The target is an iron-chelate-transporting ATPase from Spirochaetales.

Target sequence: MEADVRLSVERLTVGYHGKAVLSEICFSVHKGELFTLVGPNGSGKTTLLKALAGLTQPISGTILLDSKPITSYLSYERASKIGYVAQASSIHWPFTVYELVSQGRFPSRGWFGNERQEDRIAVEEALEITDLSGYRERLVTELSGGELQRVLIARSLAQKPELLILDEPISHLDIRYQITTMELLQKLISQGLSAVISLHDLNLASLYASTMSLVAKGCIVKHGTVQEVLRPEILQEAYTIDVEVTPHPEHPNLPMIYYHRQR

Starting nanobody, numbered sequentially along the chain: EVQLLESGGGEVQPGGSLRLSCAASGFTFSDYTMHWYRQAPGKQREWVSTILPGGKIFYAESVKGRFTISRDNAKNTLYLQMSSLRAEDTAVYYCARKLRIMPSSTVWGQGTLVTVKP

Modelled complex:
Amino acid sequence: MEADVRLSVERLTVGYHGKAVLSEICFSVHKGELFTLVGPNGSGKTTLLKALAGLTQPISGTILLDSKPITSYLSYERASKIGYVAQASSIHWPFTVYELVSQGRFPSRGWFGNERQEDRIAVEEALEITDLSGYRERLVTELSGGELQRVLIARSLAQKPELLILDEPISHLDIRYQITTMELLQKLISQGLSAVISLHDLNLASLYASTMSLVAKGCIVKHGTVQEVLRPEILQEAYTIDVEVTPHPEHPNLPMIYYHRQR
Amino acid sequence: EVQLLESGGGEVQPGGSLRLSCAASGFTFSDYTMHWYRQAPGKQREWVSTILPGGKIFYAESVKGRFTISRDNAKNTLYLQMSSLRAEDTAVYYCARKLRIMPSSTVWGQGTLVTVKP
Repeated sequence: MEADVRLSVERLTVGYHGKAVLSEICFSVHKGELFTLVGPNGSGKTTLLKALAGLTQPISGTILLDSKPITSYLSYERASKIGYVAQASSIHWPFTVYELVSQGRFPSRGWFGNERQEDRIAVEEALEITDLSGYRERLVTELSGGELQRVLIARSLAQKPELLILDEPISHLDIRYQITTMELLQKLISQGLSAVISLHDLNLASLYASTMSLVAKGCIVKHGTVQEVLRPEILQEAYTIDVEVTPHPEHPNLPMIYYHRQR
Repeated sequence: EVQLLESGGGEVQPGGSLRLSCAASGFTFSDYTMHWYRQAPGKQREWVSTILPGGKIFYAESVKGRFTISRDNAKNTLYLQMSSLRAEDTAVYYCARKLRIMPSSTVWGQGTLVTVKP
């Protein structure tokens, strides 16, 4: 079986205004993999994810997308292959759901020829897979935070990306939307999508991650399987809190994280 | 392994009808968008019709009103009912599965020839 790497990161240093936030990062994301990034707030997860999406230039190092340097793609080529989903925040414009999801077709259009049916089909597919077909004419300003986040995911899917990068897409949602969103992503992964997601909740990360990297203190502290990363000594180092790790009651091969109250 | 096998092609007079079938195997058929394409001699392959897993249907303008796409998820089979056939419908017809979310992952069948006699 040949190993199919979607994204490869080699000695990558990223930061703001030339000041490094994460240094010498190395990892790979395989085709059909949900790669999960965890770590404390302020550890540089968003800075890393934006560089992986090609939205910012790293300070040094190399990012390969499908074995080519990400910088060798034209901007519209890169935008058609990589979808970026930020955590939803206030959206003040009165678009319908259909109109907002249709924006996903803009980056892939280098020319306005007779491709209107292709764009319409892609939008309808995105609405269907995200269970938004009934919301087509609803104004996005009338949606709950969970519904809006799902619309933003649908917009990115309308792009037909090969790699989806999601920056804390569920942390502000109630648990039902968190679970249904993660289940949607798993289905897409099983169909061949590759994804890099940052998650705040370690127990959700344990349930859904294919592979995991823990980011803290300017570096990747640990990379590997969920079981290799979510260990008490590693979590204590990264988060500076005591935790316990036990087998999950329904999935005994997966860790479950318990926190202690501080005195 | 993923396989698509078309059948039902043949010769027909103008105004006639044919029903094409596409037998699918090696994947969860009910989860995928399915397509028909065709390629006339000397021309590029062109899109004919699409049916989404939820049943929403799209047609090329050139076939709208004459062709009907359908699927039977219990039999893993895609259909194209063609009626009011014209000489310009002469082509090899292909069944295709595209991943919902990735444009580069198309699986094609071998094709079945439809000839509409002048």

Nothing here is measured in the lab: all structures and effects on binding are computed.

The first mutant, L52D, is computed to be strongly unfavorable. In the binder's CDR2, L52 rests against the target's helical residues E124, E125 and E128. The mutant cannot be placed reliably on the target, probably because aspartate removes nonpolar surface and brings a negative charge to an acidic patch. The starting sequence remains the working design.

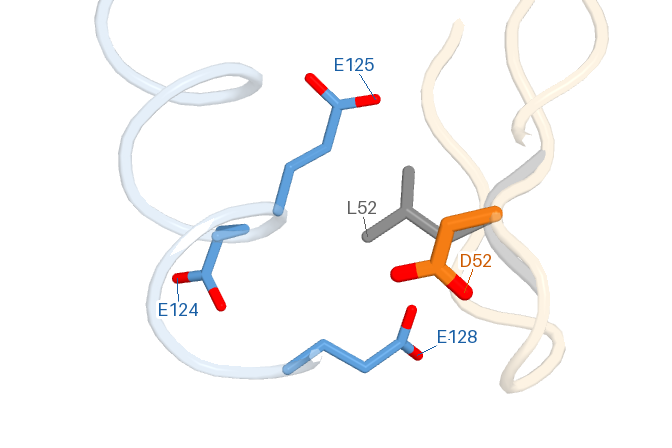
L52D, overlaid on the earlier pose near target E124, E125 and E128, with the old side chain in gray, the new one in orange and target residues in blue. Dashes in these pictures mark polar contacts in a single prediction; some don't hold up in repeat predictions, and the text doesn't count them.

F58P+S104R ranks far worse than the working design. The ring of F58 in CDR2 covers target R120, I121 and E124, while S104 in CDR3 only grazes target E162. No dependable binding mode emerges for the mutant. Losing the ring and constraining the backbone with proline could explain this, but the two mutations cannot be judged separately.

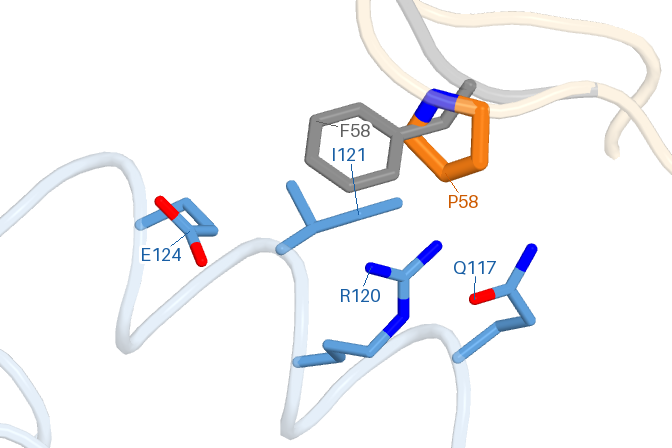
F58P, overlaid on the earlier pose, with target Q117, R120, I121 and E124.

L52R+M102N is predicted to be very harmful. It replaces both the leucine on the acidic patch and the CDR3 methionine that lies against target E162 and G192. The resulting pose is too uncertain to interpret. Both mutations trade a hydrophobic side chain for a polar one, and either could be responsible.

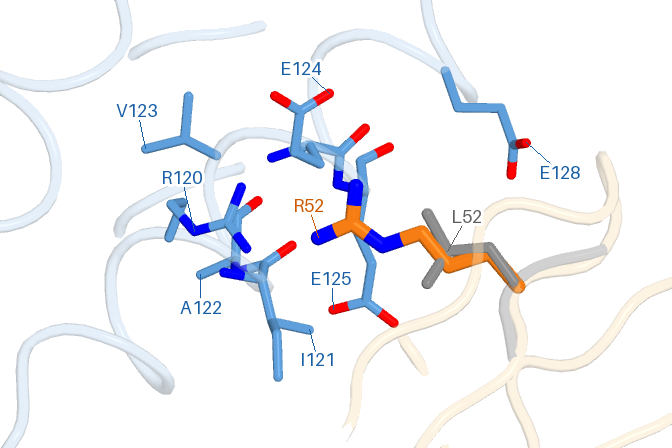
L52R, overlaid on the earlier pose, with target R120 through E125 and E128.

M102L is predicted to be harmless, though it brings no gain and is not kept. Where methionine leans on target E162 and G192, leucine only brushes P161, E162 and L193. The methionine's packing seems to contribute little in this design.

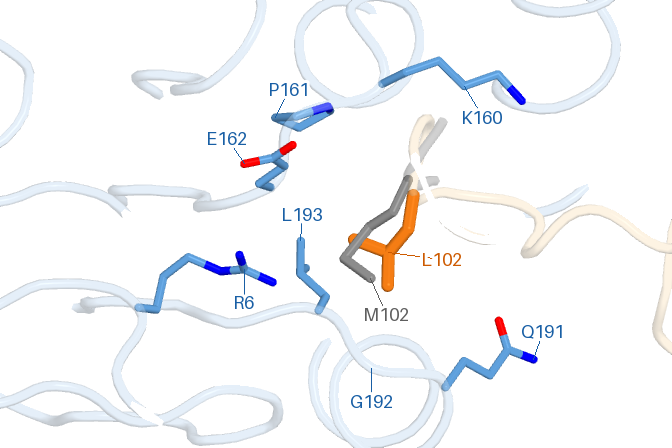
M102L, with target residues including P161, E162, G192 and L193.

Y32F+S104Y is expected to leave affinity about unchanged. In CDR1, Y32 has a faint contact with target Q191 that phenylalanine does not maintain, while tyrosine at 104 turns a glancing contact with target E162 into proper packing. These effects may be small or may cancel, and neither mutation is carried forward.

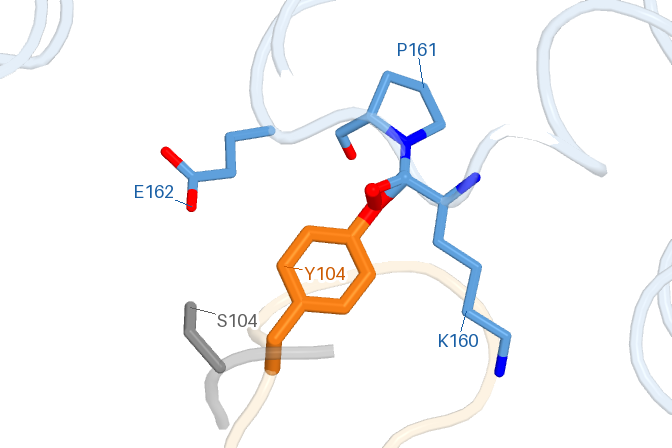
S104Y beside target K160, P161 and E162.

With T33E, predicted affinity falls sharply. T33 in CDR1 sits against target E125 and hydrogen-bonds to it, whereas the mutant has no trustworthy pose. A likely reason is that glutamate replaces a small hydrogen-bond donor with a longer side chain that repels its partner.

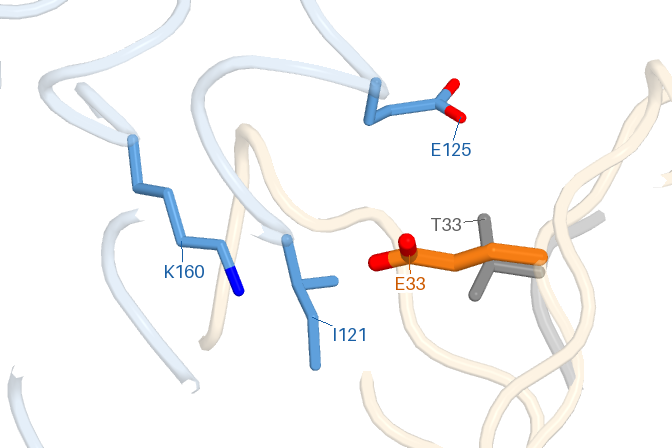
T33E with target I121, E125 and K160.

G54R is computed to be neutral. This CDR2 position keeps its backbone hydrogen bond to target E128, and the arginine adds packing on E128 and a salt bridge to target D131. However, binder R100 loses its own salt bridge to E128, which may offset the gain. The working design keeps its glycine.

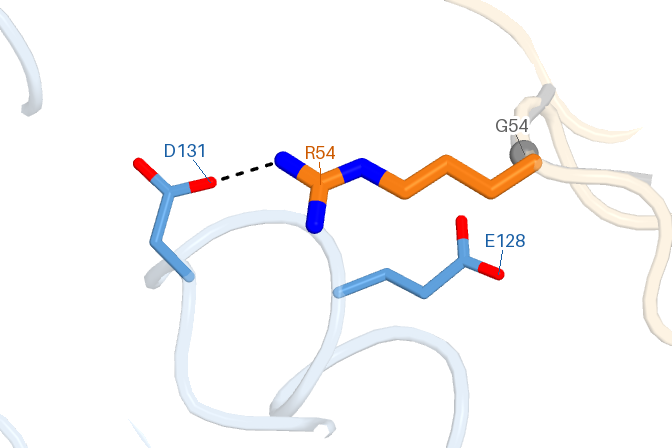
G54R next to target E128 and D131.

L99F ranks far better and becomes the working design. Leucine at this CDR3 position hardly reaches target K160 and Q191, but phenylalanine settles against E125, I129 and Q191, apparently filling the space between helices more fully.

The neighboring binder residues adjust. R100 gives up its salt bridge to target E128 and its backbone hydrogen bond to K160, gaining packing on I121 and a backbone hydrogen bond to E125. Binder I101 now reaches target A122, and binder T50 leaves target I121.

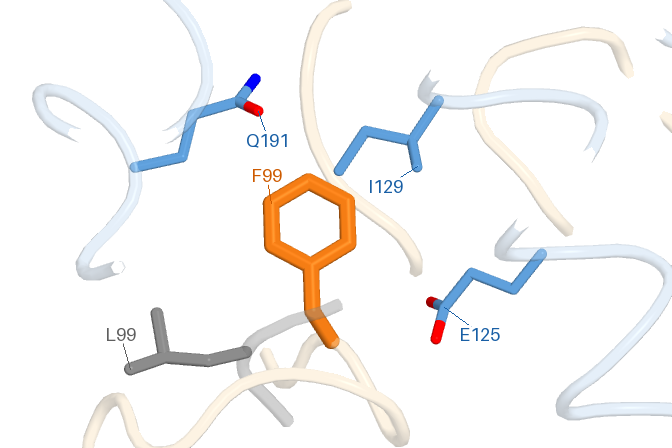
L99F among target E125, I129 and Q191.

K98G is expected to reduce affinity greatly and is set aside. K98 in CDR3 only skims target E125, and glycine makes no lasting contact, so direct interactions explain little. Nearby, binder F99 comes off E125, and binder I101 loses its packing on target A122 and its backbone hydrogen bond to E125. Binder T50, M102 and P103 gain contacts, which suggests that the loop settles into a different, poorer arrangement in this design.

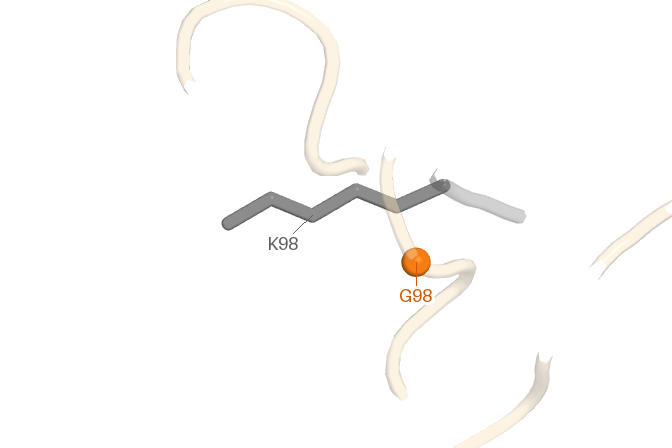
K98G, with no target residue near enough to be drawn.

I101V ranks worse than the working design. In CDR3, I101 nestles among target A122, E125, A126, I129, L157 and K160, with its backbone hydrogen-bonded to E125. Valine, just one carbon smaller, holds no stable contact. Binder F99 also loses target I129, and binder R100 loses its hold on I121 and E125. Isoleucine probably anchors the loop in this largely hydrophobic pocket.

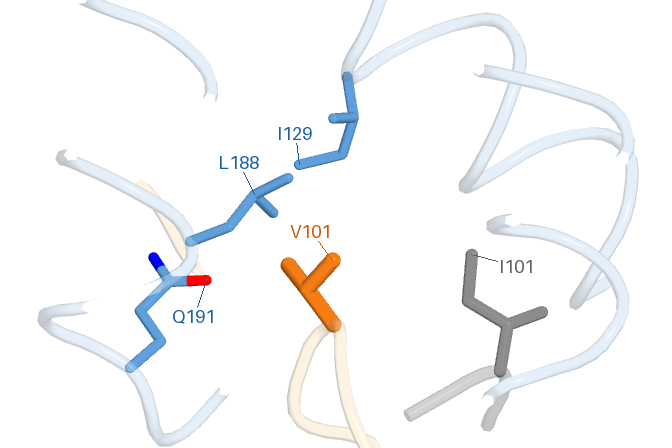
I101V, with the earlier binder overlaid on the new pose, near target I129, L188 and Q191.

F99Y is computed to be unfavorable. Phenylalanine spans target E125, I129 and Q191, but tyrosine keeps only Q191. The backbone hydrogen bond of binder R100 moves from target E125 back to K160, and binder I101 leaves target A122, reversing much of the rearrangement that came with L99F. The added hydroxyl may be hard to accommodate where the plain ring fits, and F99 stays.

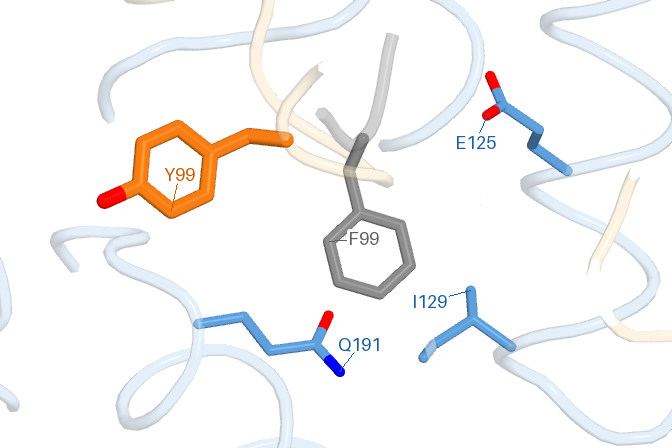
F99Y with target E125, I129 and Q191.

R100W is expected to enhance affinity greatly, and it joins L99F in the working design. Tryptophan preserves the arginine's packing on target I121 and its backbone hydrogen bond to E125. It also lies against target E118 and A122 and hydrogen-bonds to the backbone of E118. The indole seems well suited to this helix face, offering a broad, flat surface together with a hydrogen-bond donor.

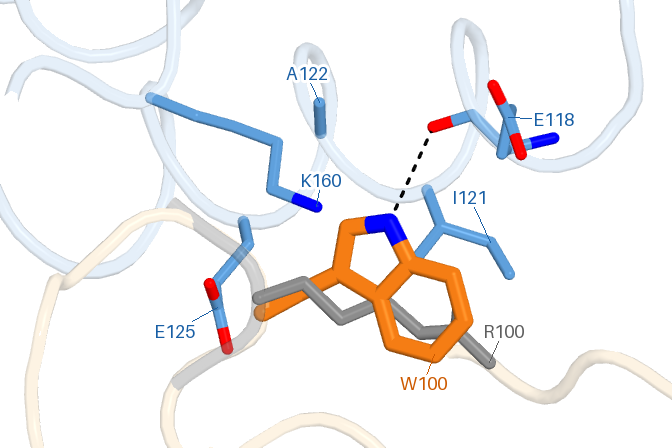
R100W with target E118, I121, A122, E125 and K160.

Y59R+I101M ranks far worse than this working design. In CDR2, the backbone hydrogen bond from Y59 to target Q117 fades to a light touch with arginine. Methionine at 101 retains only L157 of the isoleucine's pocket and reaches target L193. The binder shifts: its F99 moves from target E125 and I129 to G192, and its W100 loses the hydrogen bond to E118. A poor fit at 101 is plausible, although Y59R may share the blame.

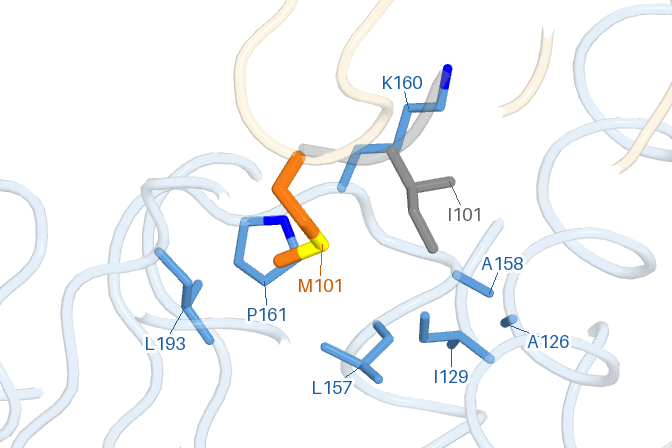
I101M, with target residues including A126, I129, L157, K160 and L193.

For G54R+F99Y, the computed effect is strongly unfavorable. Arginine again adds packing on target E128 and a salt bridge to D131, but tyrosine sustains none of the phenylalanine's contacts. Binder W100 also slips from target E118 and I121 toward E125. This agrees with the earlier result for F99Y, yet neither mutation is tested alone alongside W100, so the loss cannot be assigned to one.

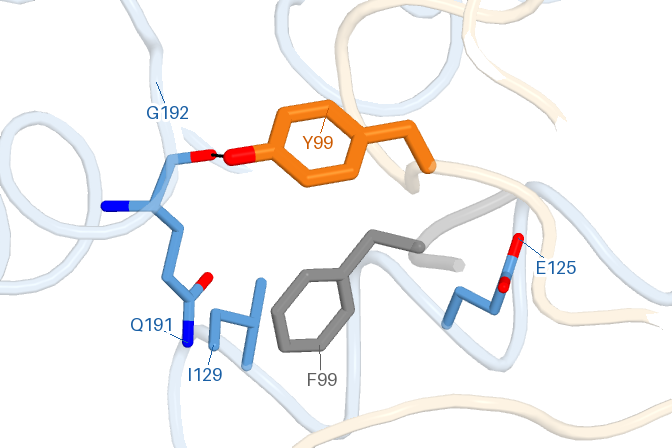
F99Y near target E125, I129, Q191 and G192.

G54K is predicted to be very harmful. Like arginine, lysine keeps the backbone hydrogen bond to target E128, lies against that residue and forms a salt bridge with D131. Meanwhile, binder I101 loses target I129 and K160, and binder P103 loses E162. Reaching D131 from position 54 may come at a cost to CDR3, though the contacts do not fully explain why this loss is so large when G54R was neutral in the starting design.

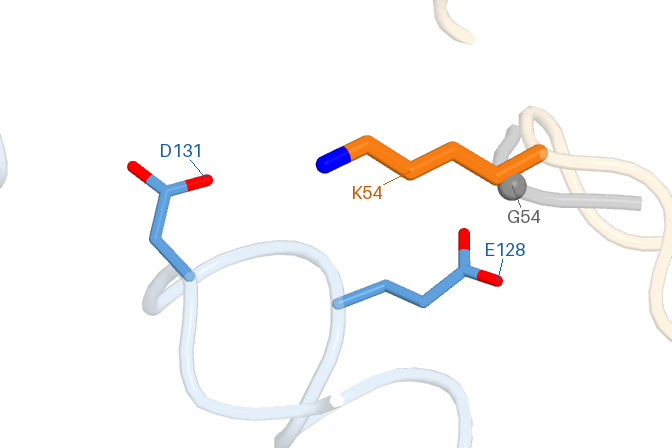
G54K next to target E128 and D131.

I101Y is expected to reduce affinity substantially. Of the isoleucine's partners on the target, tyrosine keeps only K160, and it now rests on L193 and hydrogen-bonds to Q191. Binder F99 loses target E125 and I129, and binder W100 loses its hydrogen bond to E118. The ring is probably too bulky for the pocket. Since the smaller valine also ranks worse, shape appears to matter here as well as hydrophobicity.

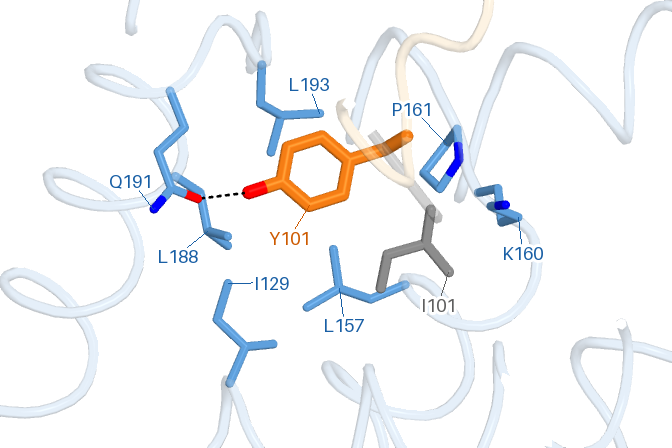
I101Y, with target residues including I129, L157, K160, Q191 and L193.

P53R+K98G is predicted to be helpful, and both mutations enter the working design. P53 in CDR2 scarcely meets target E128. Arginine lies along it, forms hydrogen bonds involving the backbone of each residue, and makes a salt bridge to target D131, despite approaching the like charge of target K187. Position 98 stays in marginal contact with target E125. Elsewhere, binder P103 moves from target E162 to K160, binder I101 loses packing on E125, and binder M102 leaves Q191.

The arginine's contacts offer a plausible explanation, but P53R is never tested alone. K98G by itself ranked far worse before W100 was present, so its role in this pair is unresolved.

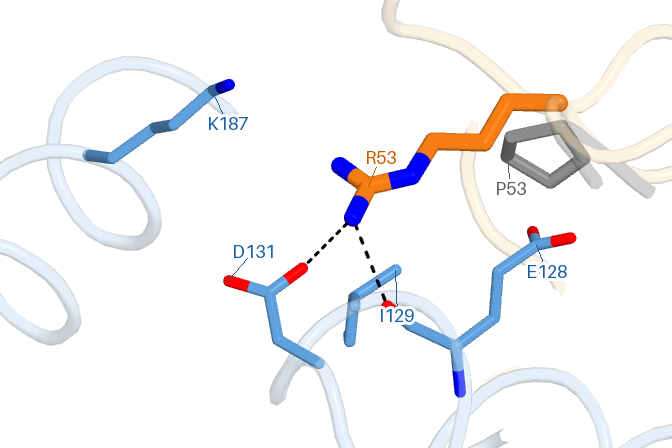
P53R with target E128, I129, D131 and K187.

The best design overall carries P53R+K98G+L99F+R100W. It ranks far better than the start, and its interface is predicted with confidence.

Final sequence: EVQLLESGGGEVQPGGSLRLSCAASGFTFSDYTMHWYRQAPGKQREWVSTILRGGKIFYAESVKGRFTISRDNAKNTLYLQMSSLRAEDTAVYYCARGFWIMPSSTVWGQGTLVTVKP

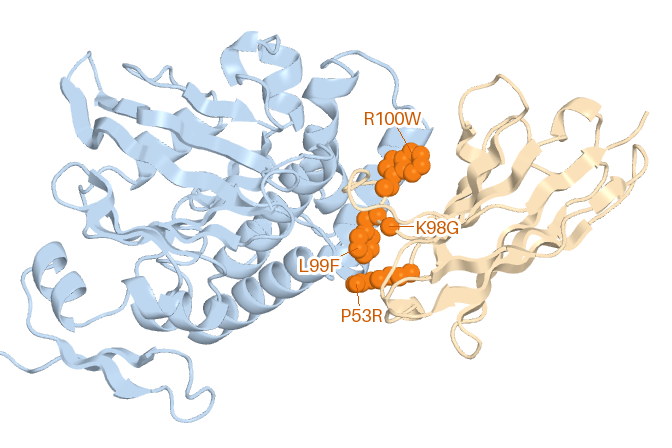
The final complex, with the target in pale blue, the binder in pale orange and side chains that differ from the start as orange spheres.

The predictions favor a binder whose CDR3 lays closely fitting hydrophobic side chains on and beside the target helix running from Q117 to I129. Binder position 99 does best with phenylalanine, against target E125, I129 and Q191. Position 100 prefers tryptophan to arginine, covering target E118, I121 and A122. Position 101 favors isoleucine, in the pocket formed by target A122, A126, I129, L157 and K160. Backbone hydrogen bonds from binder positions 100 and 101 to target E125 accompany this packing.

Around that core, the favored design keeps a small hydrogen-bond donor at binder position 33 for target E125, leucine at 52 across the target's glutamates, and aromatic rings at 47 and 58 over target Q117 and I121. Its salt bridges pair binder D31 with target K187, binder K56 with target E124, and binder R53 with target D131, although R53 is supported only in combination with G98. Positions 102 and 104 tolerate leucine and tyrosine, respectively, at least in the starting design.

The predictions argue against acidic residues at binder positions 33 and 52, tyrosine at 99, a smaller or bulkier residue at 101, and K98G on its own. Position 54 is best left as glycine: a new salt bridge from there brings no predicted benefit, and each mutant that makes one also loses contacts in CDR3.